# Fitting a minibinder to a corrinoid adenosyltransferase

A phenylalanine lay at the heart of this site on cob(I)yrinic acid a,c-diamide adenosyltransferase from Eubacteriales, its ring touched by both helices of a 66-residue minibinder. All structures and binding outcomes described here were predicted by computer, and none came from an assay.

Target sequence: MPGLIHIYTGDGKGKTTAAIGLAVRTAGSGGKVLFSQFLKDGSSSEIKLLNKIDNINCISYKHKIKFIKDMSSEEFDSALKHNACYFDKIREEAVKNNYSLFIMDEFIEAYNFGLIDKAKAMEFLETKPSWLEVVLTGRNAPAKICNIADYISEIKKIKHPFDIGVYARKGIEY

Starting binder: QKKSFSEMTKEEIKKEIERAIKKMQLILLGLYLEVRDHTDDEEIKEIVEEMQDPLFKLVDLWDELN

The predicted pose of the binder on its target:
């Protein structure tokens, strides 16, 4: 069965949640899932729960980025190098170990901010194993990535409770 | 080597612009992560997310022209 490419995008809440739902569905059907995250440290409570599921392997990476005016060229180069190494690592894992589903959460942000080599990313998406299902999440999906995808699902923000004074709540927004 | 732009070659100017764009990408990434992880104010989050669009458009255009 051919593996397809999905993008979960849009400015609304739910992109990562949708990817987690698919991970659980695939694992429940006996498939093996690599759930990977860019720009996240993997400490959220849903990741701990996912790691208890035998057919789901979670990997996360967040390079510490200084937000101060003193960021050096070395710090920038280090961020690029470590993110490139991370992308190489998770790609190799996805191909080597007989996964059915490879999810890259916040891939699109990492791509757009220049933390992923664009040529390597496109090469992978074009030459991935034919059976490997791939999900990419993030806002502002570039045209090149959209053109290669088989599914594009957009979550639009229509209404948000912040507009009426409701702030983020543990277990729901974070 | 602190030349004014009027003293620089076209290639030197191109490299300075590329360096500035990369620096803006990193600064905006840091701002995005800080706001995403440490503020509840949805209006601030929206503004910081909206700031990404012109930067990503600039990067794409620059790559096409060079």
């Amino acid at each position: 069965m051919p593996g397809l490419i999905h993008i979960y995008t849009g400015d609304g809440k739910g992109k990562t949640t949708a990817a987690i739902g698919l991970a659980v569905r695939t694992a429940g059907s006996g498939g093996k899932v690599l759930f990977s995250q860019f720009l996240k440290d993997g400490s959220s409570s849903e990741i701990k729960l996912l790691n208890k599921i035998d057919n789901i392997n979670c990997i996360s990476y967040k390079h510490k980025i200084k937000f101060i005016k003193d960021m050096s060229s070395e710090e920038f180069d280090s961020a690029l190098k470590h993110n490139a190494c991370y992308f190489d690592k998770i790609r190799e894992e996805a191909v080597k170990n007989n996964y059915s589903l490879f999810i890259m959460d916040e891939f699109i942000e990492a791509y757009n901010f220049g933390l992923i080599d664009k040529a390597k990313a496109m090469e992978f998406l074009e030459t991935k194993p034919s059976w490997l299902e791939v999900v990419l999440t993030g806002r502002n999906a570039p045209a090149k990535i959209c053109n290669i995808a088989d599914y594009i699902s957009e979550i639009k923000k229509i209404k948000h409770p912040f507009d009426i004074g409701v702030y983020a709540r543990k277990g729901i927004e974070y | 080597q602190k030349k004014s732009f009027s003293e620089m070659t076209k290639e030197e100017i191109k490299k300075e612009i590329e360096r500035a764009i990369k620096k803006m990408q990193l600064i905006l990434l840091g701002l995005y992560l800080e706001v995403r992880d440490h503020t509840d104010d949805e209006e601030i989050k929206e503004i910081v997310e909206e700031m990404q669009d012109p930067l990503f458009k600039l990067v794409d255009l620059w790559d096409e022209l060079n």

That ring was the target's Phe113. Binder residues Gln25, Leu28, Leu29 and Tyr32 met it from helix 1, and Gln52 and Phe56 from helix 2, with salt bridges farther out. Each variant was built on the best design so far, called the baseline, and all substitutions were in the binder.

## 1. Positions 29, 42, 43 and 49

Phenylalanine in place of Leu29, with leucine for Glu42, valine for Glu43 and tyrosine for Glu49, lowered predicted affinity. Leu29 had nestled among the target's Leu39, Ile65, Phe113 and Leu115, and Glu42 had paired with its Lys157. The variant could not be placed reliably, so crowding and a lost charge pair were only possible explanations.

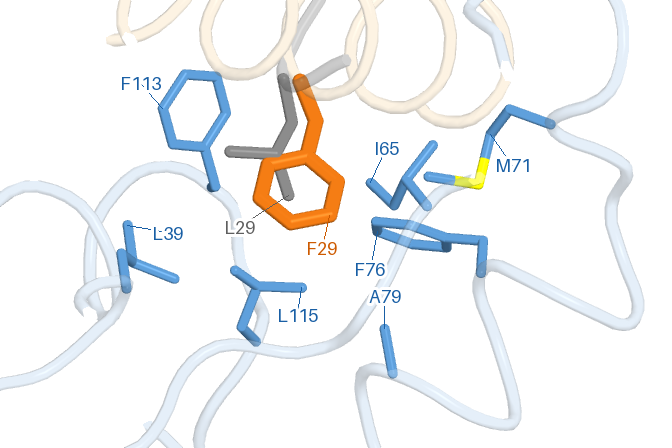
Binder Leu29 (gray) and its phenylalanine replacement (orange), with target residues including Leu39, Ile65, Phe113 and Leu115 (blue). The close-ups each come from a single predicted structure, whose polar contacts are dashed; only those that persist from model to model count as bonds in the text.

## 2. Positions 25, 41, 46 and 52

With valine in place of both Gln25 and Asp41, phenylalanine for Glu46 and leucine for Gln52, the modelled complex was far less stable. The new, nonpolar side chains could reproduce neither Gln25's hydrogen bond to the target's Asn112 backbone nor Glu46's salt bridge to its Lys157. No trustworthy structure emerged to show what mattered.

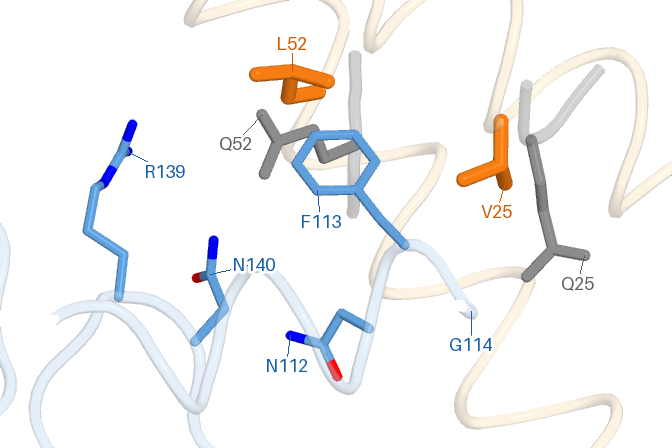
Valine for Gln25 and leucine for Gln52, near target Asn112, Phe113 and Asn140.

## 3. Positions 36 and 49

Valine in place of Arg36 and tyrosine in place of Glu49: a worse predicted binder. The long arginine had reached the target's Glu106 and Leu39 backbone, whereas valine made no lasting contact. Tyrosine only grazed target Arg139, so both helices appeared to lose some grip.

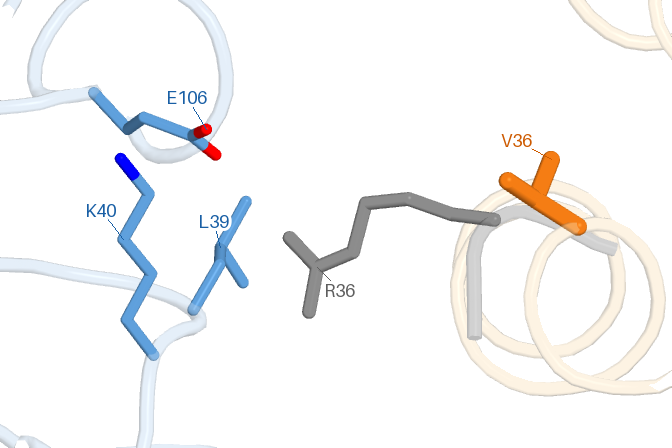
Valine for Arg36, with target Leu39, Lys40 and Glu106.

## 4. Positions 41 and 53

Isoleucine in place of Asp41 and leucine in place of Asp53 reduced computed affinity. In the binder's loop, aspartate had rested against target Phe162, which isoleucine hardly reached despite being greasier. Leucine, like its predecessor, only brushed target Asn140.

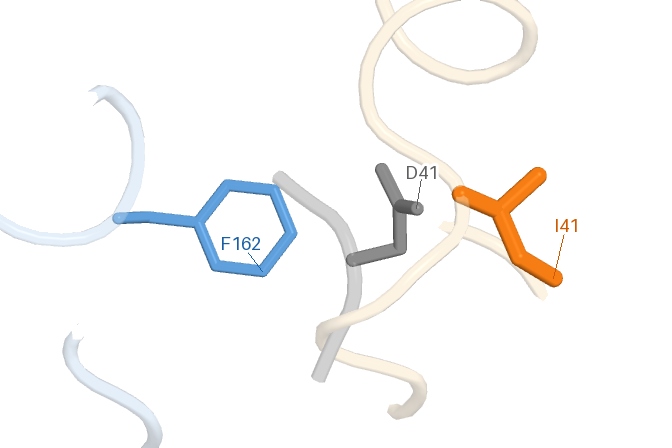
Isoleucine for Asp41, beside target Phe162.

## 5. Positions 33, 36, 43 and 46

With tyrosine in place of Leu33, alanine for Arg36, leucine for Glu43 and glutamine for Glu46, the predicted complex was less stable. Tyrosine hydrogen-bonded to the target's His63 backbone, and the new leucine and glutamine leaned on its Phe162. However, the binder shifted and Arg36's polar links vanished, losses that may have outweighed the gains.

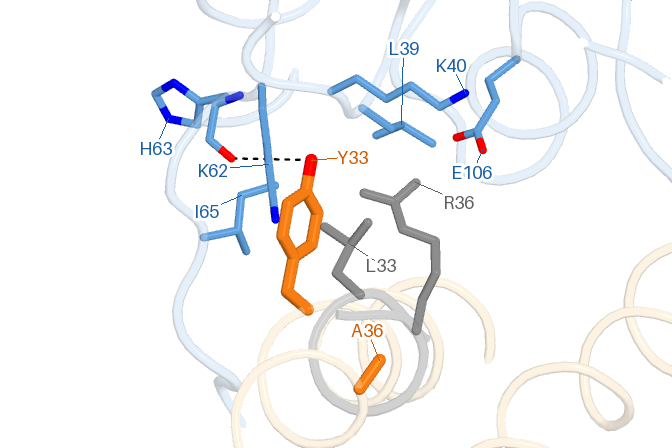
Tyrosine for Leu33 and alanine for Arg36, near target Leu39, Lys62, His63 and Glu106.

## 6. Positions 23 and 53

Tyrosine in place of Lys23 and arginine in place of Asp53 made a better predicted binder. Lysine had lacked a steady partner, but tyrosine's ring lay against the target's Ile68 and Phe76. On helix 2, the charge reversal brought a salt bridge to target Asp11 and a hydrogen bond to its Asn140. Either substitution could explain the gain, and both entered the baseline.

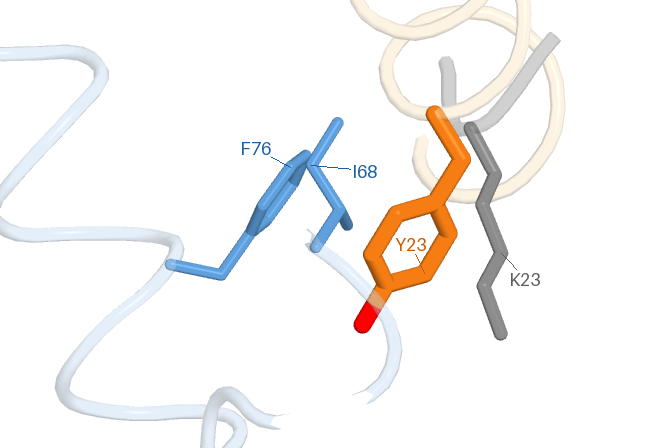
Tyrosine for Lys23, beside target Ile68 and Phe76.

## 7. Positions 19 and 42

Against this new baseline, glycine in place of Arg19 and aspartate in place of Glu42 lowered expected affinity. Glycine gave up contacts with the target's Ser73, Phe76 and Asp77, while aspartate stayed against its His160 and Phe162. Binder Lys22 and Tyr23 also lost packing, perhaps because flexible glycine loosened helix 1.

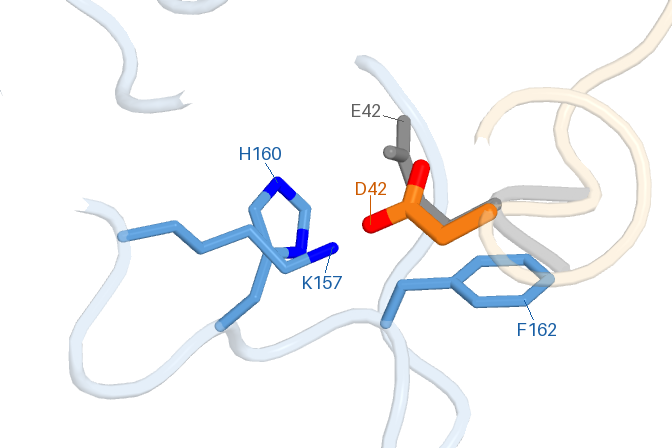
Aspartate for Glu42, with target Lys157, His160 and Phe162.

## 8. Positions 19, 23, 40 and 49

With methionine in place of Arg19, leucine for Tyr23, tryptophan for Asp40 and tyrosine for Glu49, the modelled complex was about equally stable. The old residues' packing against target Ile68, Phe76 and Tyr167 disappeared, as did salt bridges to its Asp77 and Arg139. The contacts did not explain this tolerance, and the baseline was kept.

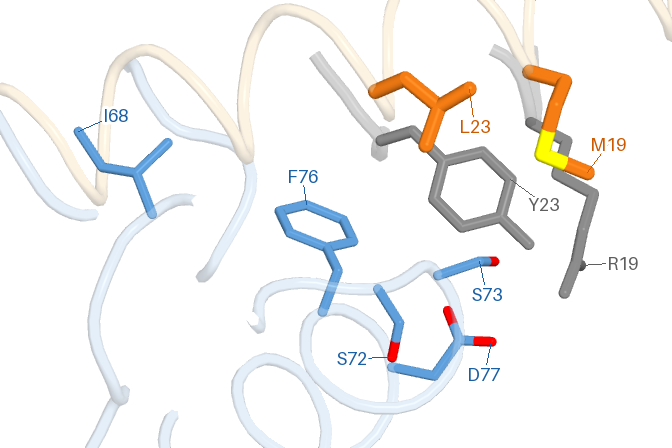
Methionine for Arg19 and leucine for Tyr23, near target Ile68, Ser73, Phe76 and Asp77.

## 9. Positions 19, 22, 29 and 52

Valine in place of Arg19, tyrosine for Lys22, glutamine for Leu29 and serine for Gln52: a far worse predicted binder. Glutamine lost touch with target Leu39 and put a polar amide among hydrophobic side chains, a plausible cost. Valine and serine shed contacts too, so no single substitution could be blamed.

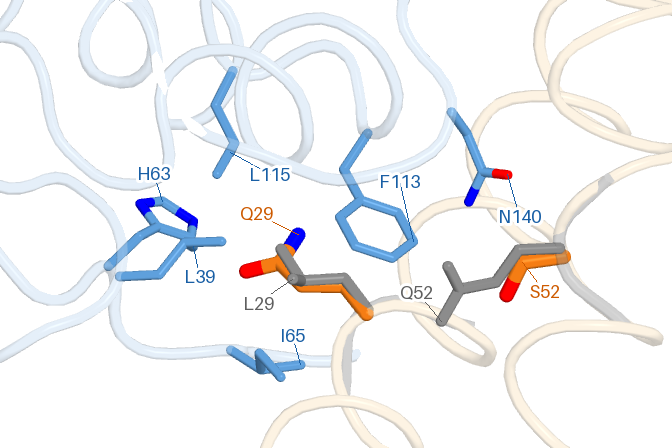
Glutamine for Leu29 and serine for Gln52, with target Leu39, Ile65, Phe113 and Leu115.

## 10. Positions 28 and 33

Glutamine in place of Leu28 and tyrosine in place of Leu33 sharply lowered predicted affinity. Both actually made closer contact than the leucines had, glutamine with target Phe113 and tyrosine with target Leu39. Burying polar groups may have been costly, but the contacts left the size of the drop unexplained.

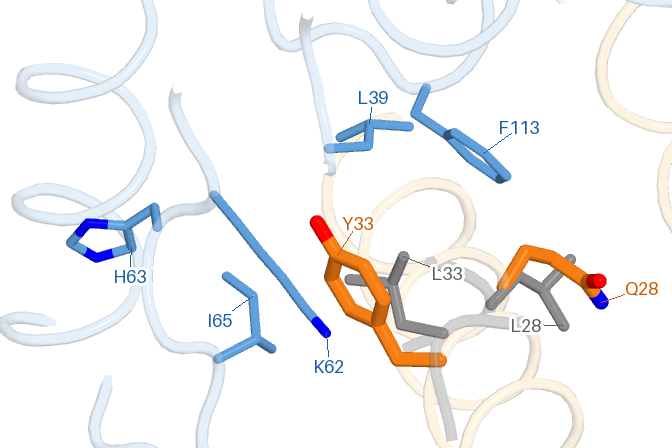
Glutamine for Leu28 and tyrosine for Leu33, near target Leu39, His63 and Phe113.

## 11. Positions 26 and 30

With methionine in place of Leu26 and glutamate in place of Gly30, the computed complex was more stable. Leucine had rested on target Phe76, and the longer, flexible methionine also reached its Ile68 and Leu80. Glutamate supplied a side chain that lay against target Phe67. Together they seemed to fill space along helix 1, and both were carried forward.

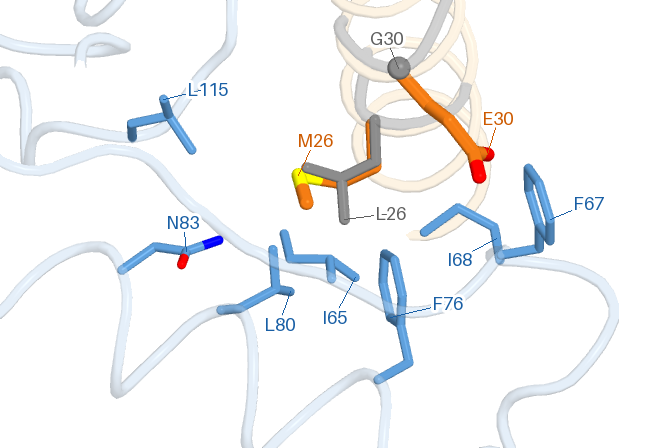
Methionine for Leu26 and glutamate for Gly30, with target Phe67, Ile68, Phe76 and Leu80.

## 12. Positions 30 and 56

Glutamine in place of both Glu30 and Phe56 gave a worse predicted binder. Gln30 merely skimmed the target's Phe67 loop. Gln56 still met target Asn112 but lacked the ring's packing against its Phe113 and Asn140, so either loss could have been responsible.

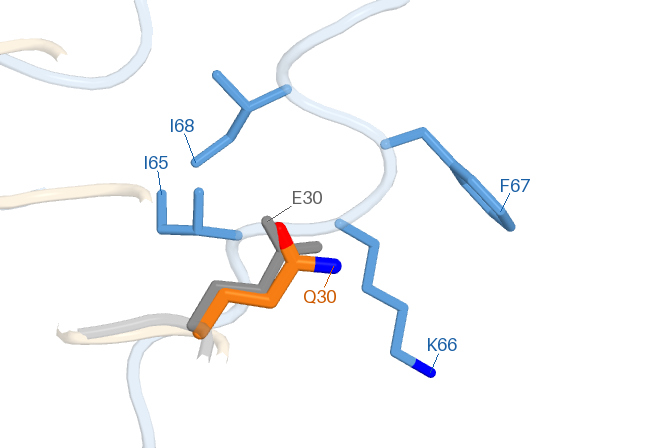
Glutamine for Glu30, along target Ile65, Lys66, Phe67 and Ile68.

## 13. Positions 25 and 53

Isoleucine in place of Gln25 and glutamine in place of Arg53 weakened modelled affinity. Isoleucine stayed on target Phe113 but could not hydrogen-bond to the neighboring Asn112 backbone. Glutamine kept the bond to target Asn140 without the salt bridge to its Asp11. The missing polar links were a likely cause.

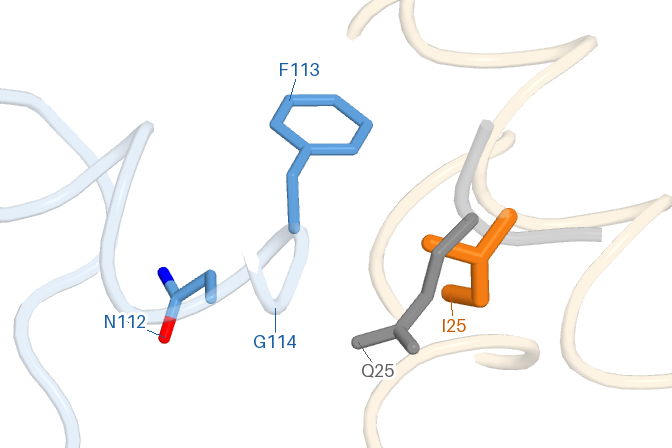
Isoleucine for Gln25, beside target Asn112, Phe113 and Gly114.

## 14. Positions 13 and 49

With glutamine in place of Ile13 and aspartate in place of Glu49, the predicted complex was about as stable as before. Position 13 had no regular target partner in either form. Aspartate preserved the salt bridge to target Arg139 and added a hydrogen bond to its Asn140, without evident net benefit. The baseline stood.

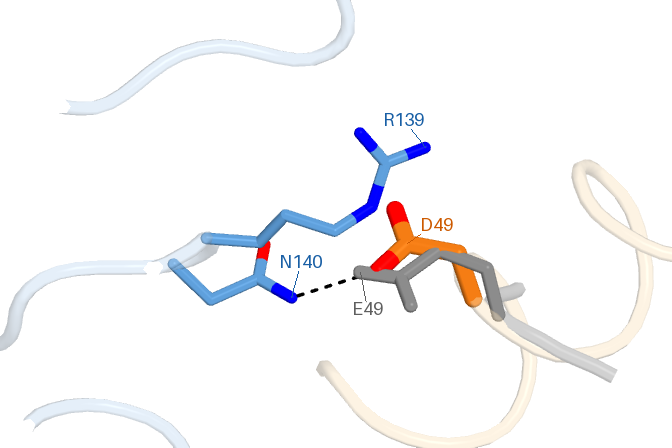
Aspartate for Glu49, with target Arg139 and Asn140.

## 15. Positions 59 and 63

Glutamate in place of Val59 and tyrosine in place of Asp63: a poorer binder by prediction. A salt bridge to target Lys118 simply moved from binder position 63 to 59. The cost may have arisen elsewhere, since binder Gln25 lost its hydrogen bond and Lys22 and Asp40 lost packing.

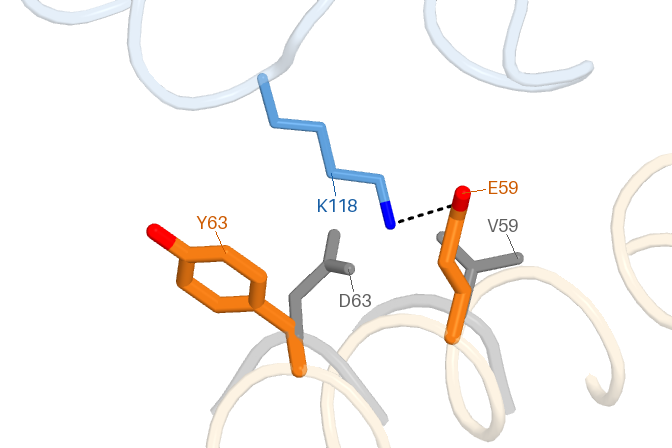
Glutamate for Val59 and tyrosine for Asp63 near target Lys118, with the old binder overlaid on the new pose.

## 16. Positions 41, 49, 52 and 61

Asparagine in place of Asp41, with aspartate for Glu49, alanine for Gln52 and isoleucine for Leu61, raised predicted affinity. Asparagine stayed against target Phe162, alanine largely withdrew from its Phe113, and position 61 remained unengaged. Aspartate again bonded to target Arg139 and Asn140, though near the like-charged Asp11. That substitution had brought no clear gain in variant 14, so the contacts left the cause open. All four joined the baseline.

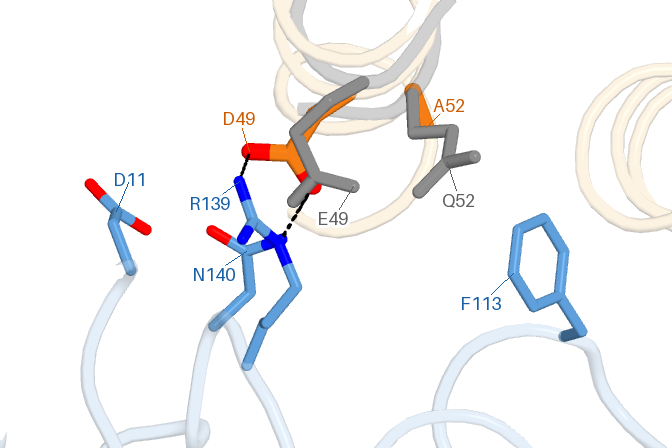
Aspartate for Glu49 and alanine for Gln52, near target Asp11, Phe113, Arg139 and Asn140.

## 17. Positions 26, 29, 33 and 43

With isoleucine in place of both Met26 and Glu43, methionine for Leu29 and phenylalanine for Leu33, the modelled complex was far less stable. Ile26 gained target Ile65 but missed its Leu80 and Leu115. Met29 traded target Leu39 for His63, which the binder's Phe33 also met. These positions all stayed hydrophobic, suggesting that shape mattered too.

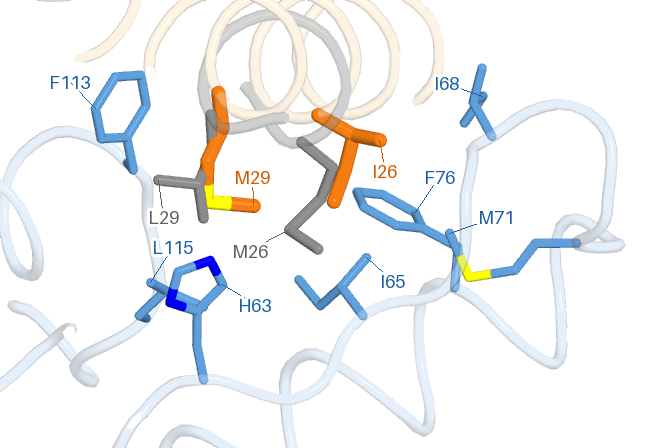
Isoleucine for Met26 and methionine for Leu29, with target His63, Ile65, Phe76, Phe113 and Leu115.

## What the target wanted

Variant 16 was the best design overall, with a confidently modelled interface and far better predicted binding than the start. It carried Tyr23, Met26, Glu30, Asn41, Asp49, Ala52, Arg53 and Ile61.

Final binder: QKKSFSEMTKEEIKKEIERAIKYMQMILLELYLEVRDHTDNEEIKEIVDEMARPLFKLVDIWDELN

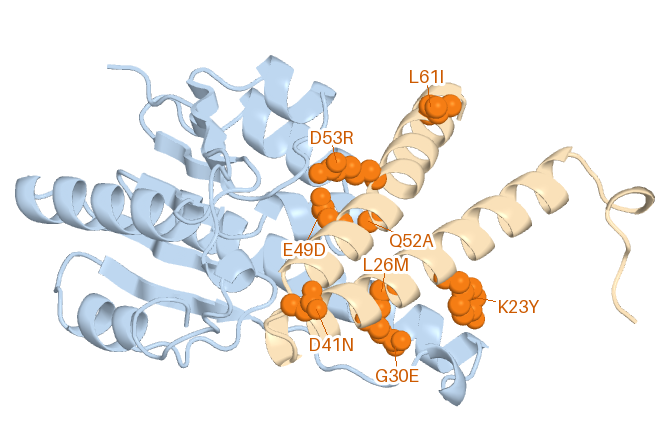
The final complex, with the target pale blue, the binder pale orange and side chains changed from the start as orange spheres.

The predictions favored a closely fitted, largely hydrophobic face on helix 1. Binder Leu28, Leu29, Tyr32 and Leu33 covered the target's patch around Leu39, Phe113 and Leu115. Aromatic Tyr23, flexible Met26 and the long side chain of Glu30 extended that face over target Phe67, Ile68, Phe76 and Leu80, while Phe56 met the central ring from helix 2.

Around this core, they favored matched polar partners. Binder Gln25 bonded to the target's Asn112 backbone, Arg36 to its Glu106, and Arg53 to its Asn140, although the earlier bridge to target Asp11 was absent from the final model. Acidic binder residues at 37, 42, 46, 49, 60 and 63 answered the target's Lys62, Lys157, Arg139 and Lys118.

The predictions disfavored variants that replaced Leu29, put an aromatic ring at binder position 33, or made Gln25 or Arg36 nonpolar. Because substitutions always came in groups, these were patterns to avoid, with no individual cost established.